# Antibody substitutions against the ribosome-associated protein YbcJ

An arginine in a loop just past a short helix stands out on the target, YbcJ, an S4-like RNA-binding protein from Desulfofustis. The binder is an antibody Fv.

Target sequence, possibly a single domain: MEPICKHLRPPHFPTDDQMKEHVVEIGGYPIRLGQFLKHASVVSDGAAAKELIRTHRIEVNGVIETRRGRQLQPGDRVCFDTTCYICR

Starting design: VH: EVQLVESGGGLVQPGGSLRLSCAASGFSLSNSYMHWVRQAPGKGLEWVAYINTNNGYTYYADSVKGRFTISADTSKNTAYLQMNSLRAEDTAVYYCAREVFDPSRKTSAFAYWGQGTLVTVSS VL: DIQMTQSPSSLSASVGDRVTITCRASQSILNFLAWYQQKPGKAPKLLIYSASTLQSGVPSRFSGSRSGTDFTLTISSLQPEDFATYYCQQTLDRAGFTFGQGTKVEIK

Predicted starting complex, target first:
Amino acid sequence: MEPICKHLRPPHFPTDDQMKEHVVEIGGYPIRLGQFLKHASVVSDGAAAKELIRTHRIEVNGVIETRRGRQLQPGDRVCFDTTCYICR
Amino acid sequence: EVQLVESGGGLVQPGGSLRLSCAASGFSLSNSYMHWVRQAPGKGLEWVAYINTNNGYTYYADSVKGRFTISADTSKNTAYLQMNSLRAEDTAVYYCAREVFDPSRKTSAFAYWGQGTLVTVSS
Amino acid sequence: DIQMTQSPSSLSASVGDRVTITCRASQSILNFLAWYQQKPGKAPKLLIYSASTLQSGVPSRFSGSRSGTDFTLTISSLQPEDFATYYCQQTLDRAGFTFGQGTKVEIK
């Protein structure tokens, strides 16, 4: 039986059960967290990167990071909310 | 259909303890940011705490830090707020809320709320 | 922490009026601003997120806008069911998603 509810649009807000990981290629190290967020297209500019970092939205390896100048290494995992970016 | 149902509120003396539950249905608590928000009688909304259920990270408002503990049991699809050393100023309706993310706008909001449970701290 | 200053604290209006509520953030919150409606005895309901994006199922008479750190909720034609208290909330700083103090809208 195909109930009518199967034709309903999913909720407008994004699905809550998705965790996304992306591998990001880094041309050279060291790279600072602020640079990385721009490079990975998490933000479009340095001002937005600064605001996201200082407001506790960014985790590095599972720990909130508030320093824009935090240096990253290959294998570091940078997460913005439910989306994570792996330094390669 | 997403639902959040709080329970565990009641009357308690100052210095006492209560544990609130927030039973979730219609979604998995895994990979969720769950929040508690309280509202004292006749007052506005005050954010209390959150838990990131993916990694267990928690954060608390200064007014409750050290006294309240937020937790989650994903196998029971339930979040909790353990409240210790309760004070008269903790009297409020306590809501649990789920933060939902819009990846295209890279923002979030509390899209789902429970109906609240009343905690009264009085001699 | 980021403080949200909401004005007015209350207002009275007639059905059909255009109603405007403002909220000012004490520092930049980008577009991380939500508006909630709360009726007596009920949980808050999300109206607008990302400053101007209407939540699904919310009537189109509600809209939001941003100018810098100033945010506005507008009800283009007030209806009897819009009698409620409205809250803004910054959703940027995870050290505490602070709310404005609320605006009570009363129908004359």

That arginine is Arg57. Antibody residues are marked VH or VL and numbered sequentially along each chain; unmarked residues belong to the target. All structures and binding effects here come from computation, not measurement. Each design is built on and compared with the running best, initially the starting design.

## VH F101Y + VL S28A

VH Phe101 in CDR-H3 rests on Asp81 and Thr82, while VL Ser28 grazes Glu51 and Arg54. What happens if the first gains a hydroxyl and the second loses one?

Prediction: The pair is expected to hurt greatly. No reliable pose emerges, so contacts cannot explain why.

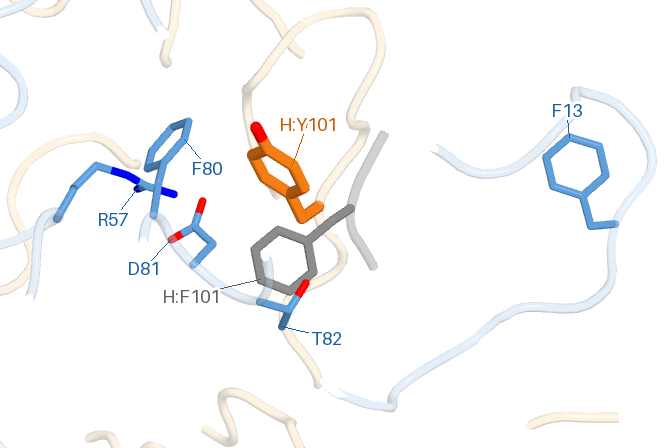
VH F101Y beside Arg57, Asp81 and Thr82, with the old side chain gray, the new one orange and target residues blue. Throughout, dashed lines are the polar contacts of just the one model drawn; the text goes by what most predictions agree on, which may be fewer bonds.

## VH A111F + VL R94S

VH Ala111 touches Phe13. VL Arg94 in CDR-L3 forms a salt bridge with Asp81, lies against His56 and the like-charged Arg57, and hydrogen-bonds backbone to backbone with Thr55. How do phenylalanine and serine fare here?

Prediction: Predicted affinity falls steeply, and the complex is uncertain. Serine cannot form the salt bridge, though the added ring may also cause crowding.

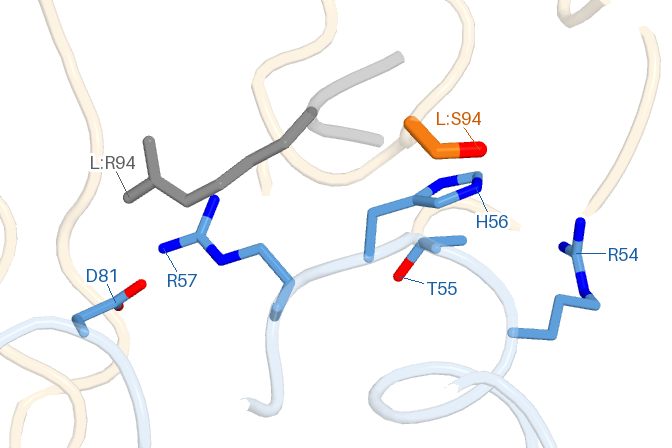
VL R94S overlaid on the earlier pose, near His56, Arg57 and Asp81.

## VH F101D + VH P103R + VL T91I

VH Phe101 meets Asp81 and Thr82, VH Pro103 meets Pro14, and the VL Thr91 backbone hydrogen-bonds to Arg57. What follows from these substitutions in the CDR3 loops?

Prediction: They are predicted to be strongly deleterious, leaving no dependable pose. Placing aspartate near Asp81 and removing a stiffening proline are both possible causes.

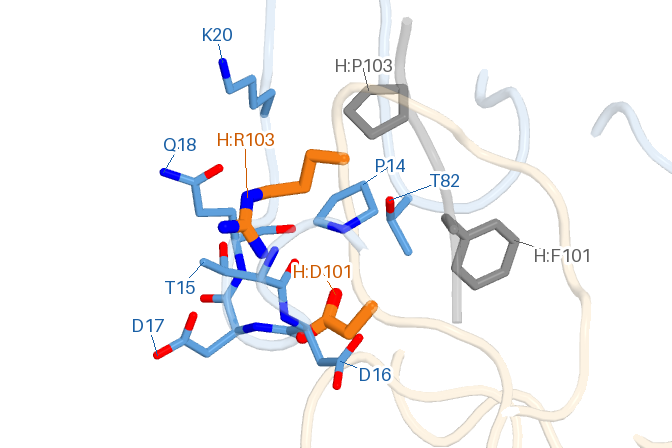
VH F101D + VH P103R overlaid on the earlier pose, near Pro14, Asp16 and Thr82.

## VH Y33E + VH F101T

VH Tyr33 in CDR-H1 and VH Phe101 both lean on Asp81. What if smaller, polar side chains replace these rings?

Prediction: Predicted binding is weaker. VH Glu33 brings negative charge close to Asp81, VH Thr101 only brushes the target, and VH Lys106 loses its hydrogen bond to the Ser41 backbone. Repulsion and lost packing probably both contribute.

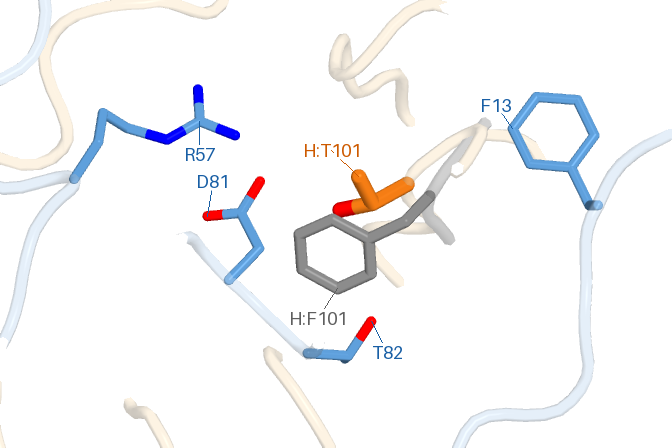
VH F101T with Phe13, Arg57, Asp81 and Thr82.

## VL D93Q + VL A95T

In CDR-L3, VL Asp93 touches Thr55 and hydrogen-bonds to His56, which VL Ala95 also contacts. How do glutamine and threonine compare?

Prediction: The pair is predicted to be neutral and is not kept. The packing persists, but His56 now hydrogen-bonds to VH Tyr59 instead of VL position 93, an exchange that may even out.

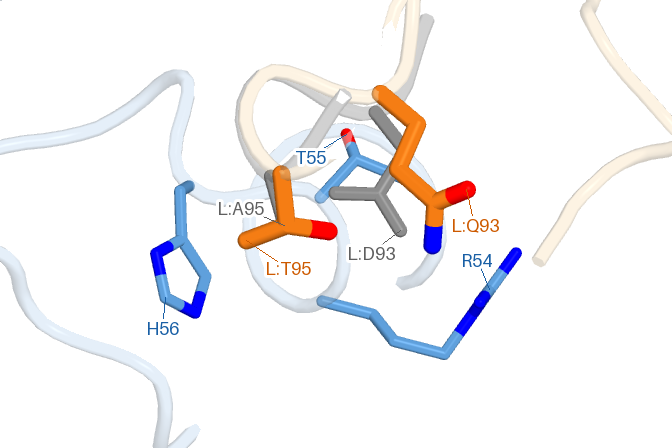
VL D93Q + VL A95T beside Arg54, Thr55 and His56.

## VH Y33L + VH N54F + VL Y49K

VH Tyr33 contacts Asp81, VH Asn54 contacts Met19, and framework residue VL Tyr49 lies against His12 and Phe13. What does changing them together do?

Prediction: It is expected to reduce affinity sharply. Without a credible pose, the cause remains open.

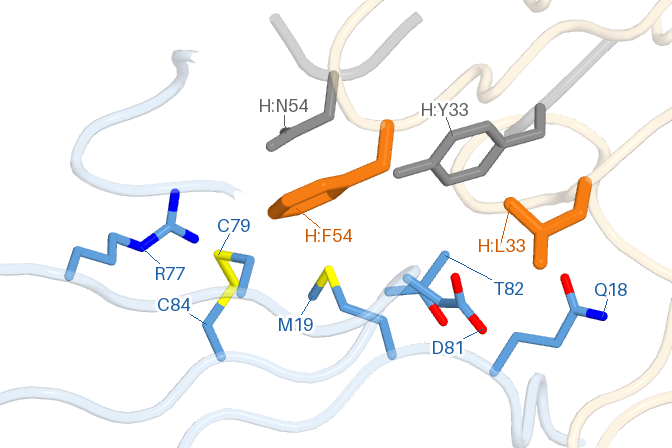
VH N54F + VH Y33L near Met19, Asp81 and Thr82.

## VH N31E + VL Q27W + VL T91R

VH Asn31 skims Met19, VL Gln27 hydrogen-bonds to Arg54, and VL Thr91 engages Arg57 through its backbone. How do larger side chains fare?

Prediction: Predicted binding is much weaker, with no settled pose. Glutamate near Asp17 or arginine near Arg57 could be repelled, but neither is tested alone.

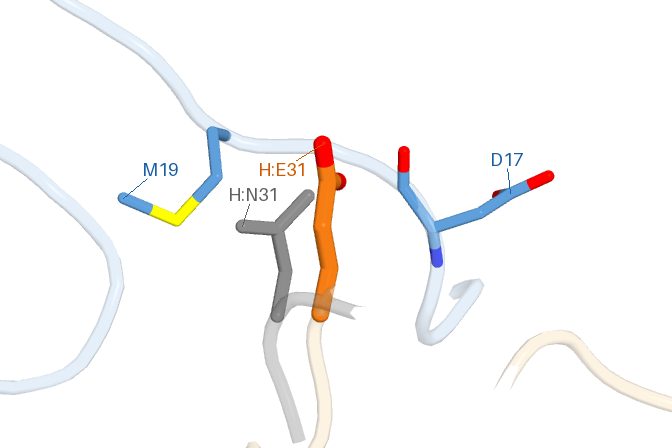
VH N31E overlaid on the earlier pose, near Asp17 and Met19.

## VH Y112R + VL F32W

VH Tyr112 has no lasting target contact, whereas VL Phe32 in CDR-L1 sits against Leu52 and Arg57. What do arginine and tryptophan bring?

Prediction: Predicted affinity falls. VL Trp32 keeps those neighbours and adds Phe80, while VH Arg112 grazes Thr15. These contacts do not account for the decline.

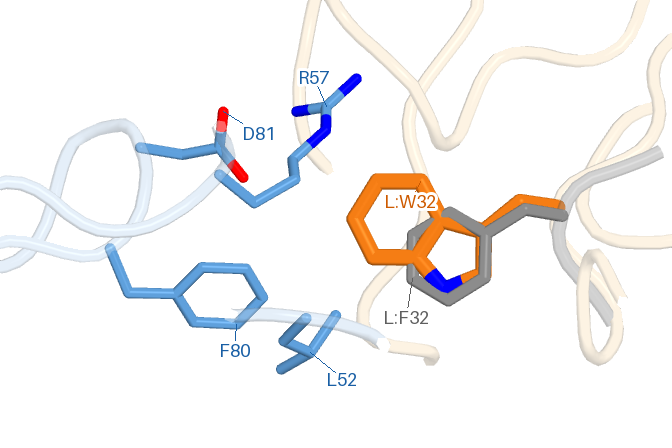
VL F32W among Leu52, Arg57, Phe80 and Asp81.

## VH N31S + VH Y57R + VH V100I

VH Asn31 skims Met19, VH Tyr57 in CDR-H2 rests on Ile64, and VH Val100 touches Phe13. What is the effect of this combination?

Prediction: It is expected to enhance affinity and becomes the running best. VH Arg57 still lies on Ile64, and adds a salt bridge with Glu59 and a hydrogen bond to the Gly62 backbone. VH Ser31 hydrogen-bonds to the Met19 backbone, while VH Ile100 makes no steady contact. Arginine's long stem and charged tip plausibly suit this mixed nonpolar and acidic patch, though its share of the gain is not isolated.

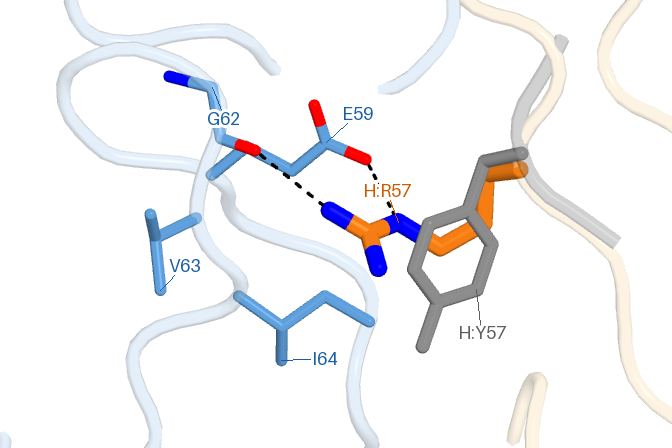
VH Y57R near Glu59, Gly62 and Ile64, with the old binder overlaid on the new pose.

## VL L92F + VL R94Y

VL Leu92 contacts Thr55 and Arg57, and VL Arg94 spans Thr55 to Arg57 while pairing with Asp81. What if both become aromatic?

Prediction: The change is expected to hurt badly, and no trustworthy pose results. Tyrosine, like serine earlier, lacks the charge to pair with Asp81, which may be part of the reason.

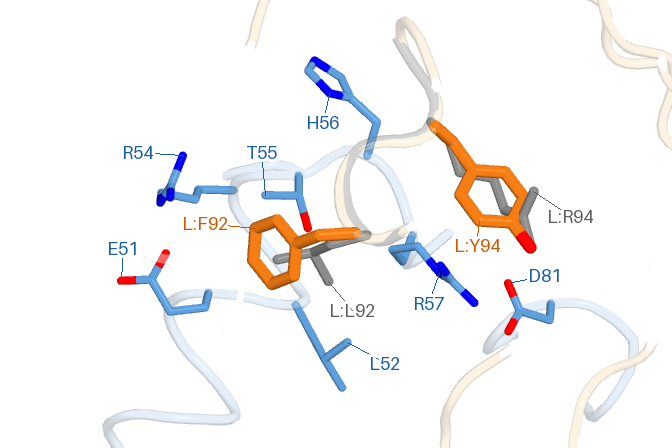
VL R94Y + VL L92F overlaid on the earlier pose, near Thr55, Arg57 and Asp81.

## VL A95R

VL Ala95 touches His56 with only a methyl group. What does a long, charged side chain do here?

Prediction: Predicted affinity rises, making this the running best. VL Arg95 retains the His56 contact and hydrogen-bonds to the Arg54 backbone. The pose shifts: VH Ser108 regains a hydrogen bond to Arg57, while VL Asp93 loses its bond to His56. Arginine probably helps by reaching backbone at the helix end, which the threonine tried earlier does not.

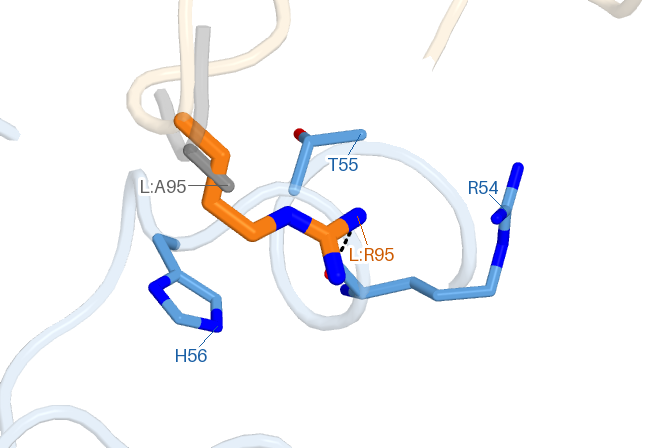
VL A95R beside Arg54, Thr55 and His56.

## VH F27M + VH R98K + VL T91L

VH Phe27 has no steady target contact, VH Arg98 hydrogen-bonds to the Asp16 backbone, and the VL Thr91 backbone bonds to Arg57. How do their replacements fare?

Prediction: Predicted binding is far weaker. VH Lys98 forms a salt bridge with Asp16 and VL Leu91 keeps its backbone bond, but VH Ser108 and VL Leu92 lose their hydrogen bonds to Arg57. Extra bulk at VL position 91 may disturb this region, consistent with the isoleucine and arginine designs.

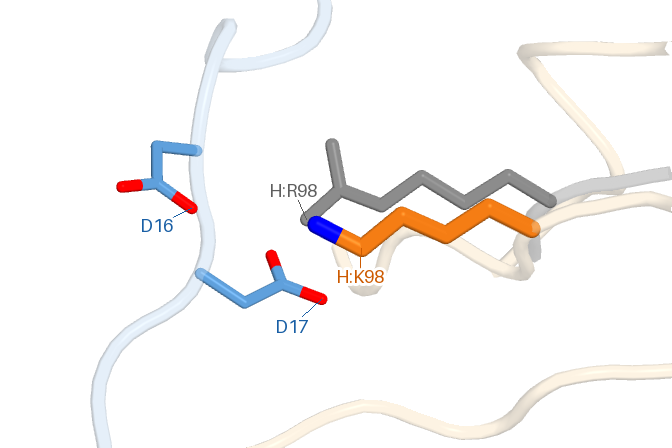
VH R98K near Asp16 and Asp17.

## VH S108F + VL Q55D + VL D93G

VH Ser108 hydrogen-bonds to Arg57, VL Gln55 brushes Phe13, and VL Asp93 rests on Thr55. What comes of substituting them all?

Prediction: The set is predicted to be highly deleterious, and its pose is unresolved. A ring might crowd Arg57, or glycine might loosen CDR-L3.

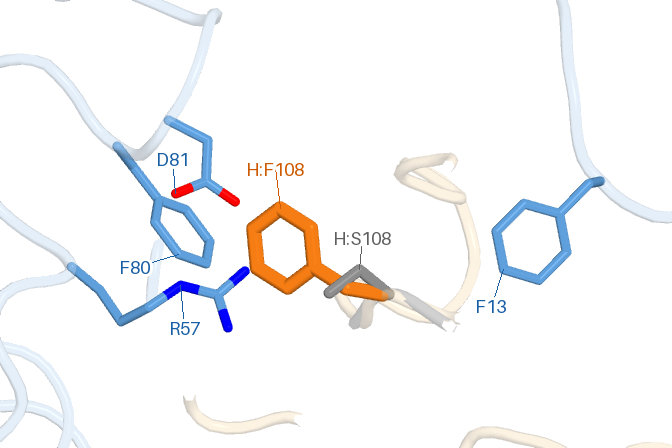
VH S108F overlaid on the earlier pose, near Phe13, Arg57 and Phe80.

## VH Y33W + VL T53D

VH Tyr33 lies on Asp81, and VL Thr53 in CDR-L2 touches His12. What do a larger ring and an acid do?

Prediction: Predicted affinity holds about level, so the running best stays. In a shifted pose, VH Trp33 rests on Thr82 and VL Asp53 has no lasting contact. VH position 33 may tolerate another aromatic better than glutamate or leucine.

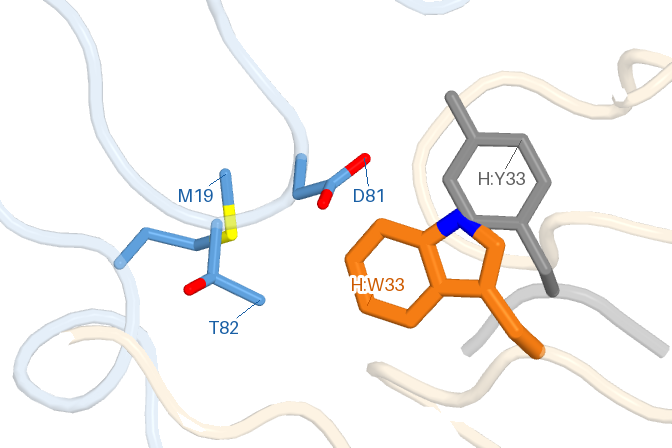
VH Y33W near Met19, Asp81 and Thr82.

## VH D102T + VH S104D

In CDR-H3, VH Asp102 touches Pro14, while VH Ser104 makes no steady contact. What happens when the negative charge moves along the loop?

Prediction: The move is predicted to be beneficial and is carried forward. Neither new residue holds a target contact, but VH Arg105 gains hydrogen bonds to the Asp16 and Gln18 backbone, and VH Tyr33 reaches Thr82. VH Ser108 lets go of Arg57. The benefit seems indirect, perhaps through a change in loop shape.

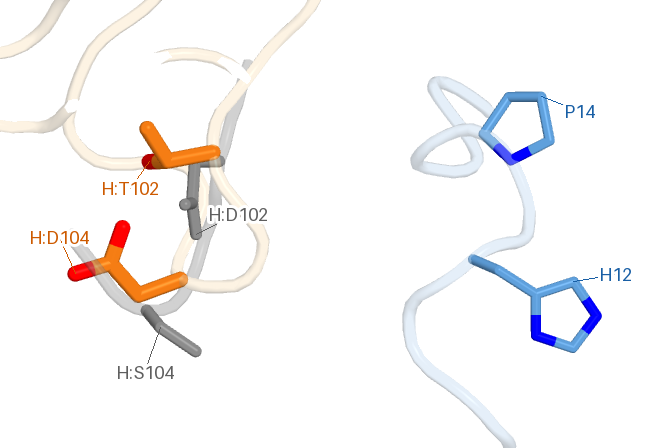
VH D102T + VH S104D near His12 and Pro14.

## VH K106P + VL L30G + VL L92I

VH Lys106 lies on Phe80 and hydrogen-bonds to the Ser41 and Val42 backbone. VL Leu30 covers Ala48 and Glu51, and VL Leu92 meets Thr55 and Arg57. How do proline, glycine and isoleucine compare?

Prediction: Predicted affinity drops a long way. Although VL Ile92 gains contacts, VH Pro106 keeps only Phe80, VL Gly30 scarcely reaches Glu51, and VH Arg105 loses its backbone partners. Lost hydrogen bonds and helix packing likely outweigh the gains.

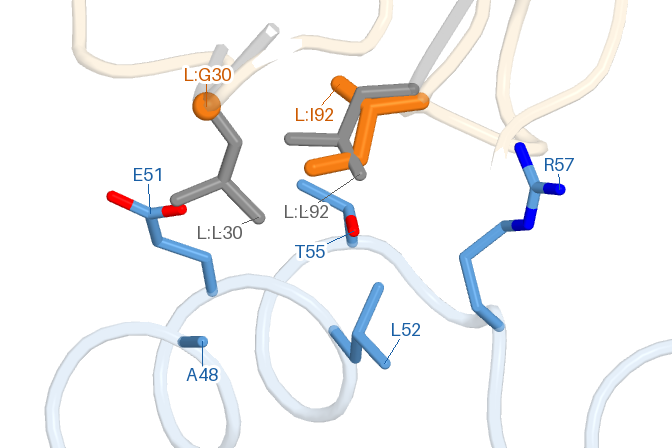
VL L92I + VL L30G near Ala48, Glu51, Leu52 and Thr55.

## VL R94K

VL Arg94 lies along His56 and Arg57 and pairs with Asp81. What if lysine supplies the positive charge?

Prediction: This substitution alone is expected to reduce affinity greatly, leaving no reliable pose. Charge appears insufficient. Arginine's flat guanidinium group may be needed to pack here while reaching Asp81, which also fits the serine and tyrosine designs.

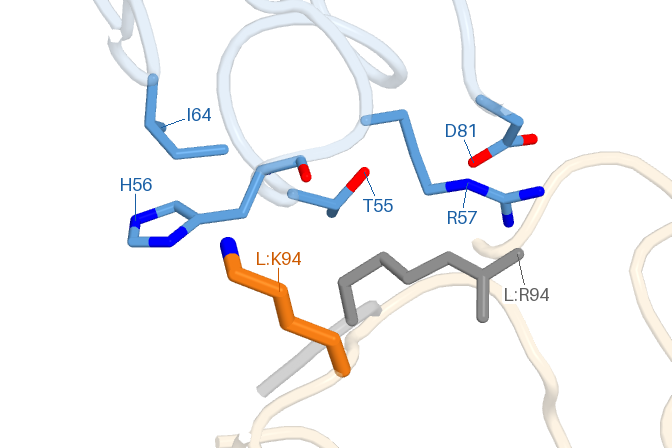
VL R94K overlaid on the earlier pose, near His56, Arg57 and Asp81.

## VH R57S + VL R95Y

VH Arg57 engages Glu59, Gly62 and Ile64, while VL Arg95 engages His56 and the Arg54 backbone. How do serine and tyrosine do in their place?

Prediction: Predicted binding is much weaker. VH Ser57 only grazes Glu59, and VL Tyr95 keeps His56 but not the backbone bond. Losing the arginines' polar contacts is the likely cause, though their shares cannot be separated.

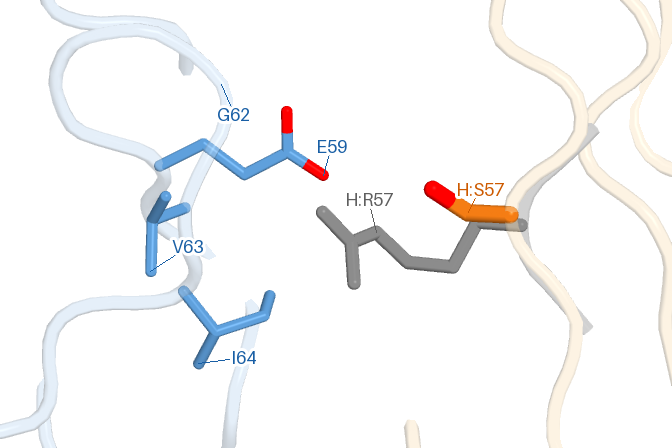
VH R57S near Glu59, Gly62 and Ile64.

## What this target wants

The best design overall carries VH N31S + VH Y57R + VH V100I + VH D102T + VH S104D + VL A95R. Its modelled interface is confident, and its predicted binding is far stronger than the starting design's.

Final sequence: VH: EVQLVESGGGLVQPGGSLRLSCAASGFSLSSSYMHWVRQAPGKGLEWVAYINTNNGRTYYADSVKGRFTISADTSKNTAYLQMNSLRAEDTAVYYCAREIFTPDRKTSAFAYWGQGTLVTVSS VL: DIQMTQSPSSLSASVGDRVTITCRASQSILNFLAWYQQKPGKAPKLLIYSASTLQSGVPSRFSGSRSGTDFTLTISSLQPEDFATYYCQQTLDRRGFTFGQGTKVEIK

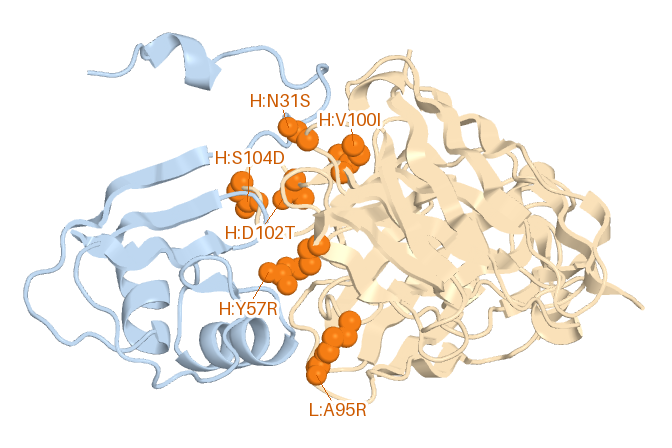
The whole final complex, with the target pale blue, the binder pale orange and side chains that differ from the start as orange spheres.

The predictions favor a CDR-L3 that grips Arg54 through Arg57, largely by hydrogen bonds involving backbone. Substitutions tested alone support arginine at VL position 94, paired with Asp81, and at VL position 95, reaching the Arg54 backbone.

Evidence from combined substitutions is less direct. It favors VH Arg57 across Glu59 and Ile64, aromatic rings at VH positions 33 and 101 beside Asp81, and nonpolar VL Leu30 and VL Phe32 against the helix. It also favors VH Arg105 and VH Lys106 as long hydrogen-bond donors to target backbone, with VH Thr102 and VH Asp104 nearby.

The predictions argue against replacing VL Arg94, even with lysine, and more tentatively against acids facing Asp81, larger side chains at VL position 91, and substitutions that loosen the hold on the target's Arg57.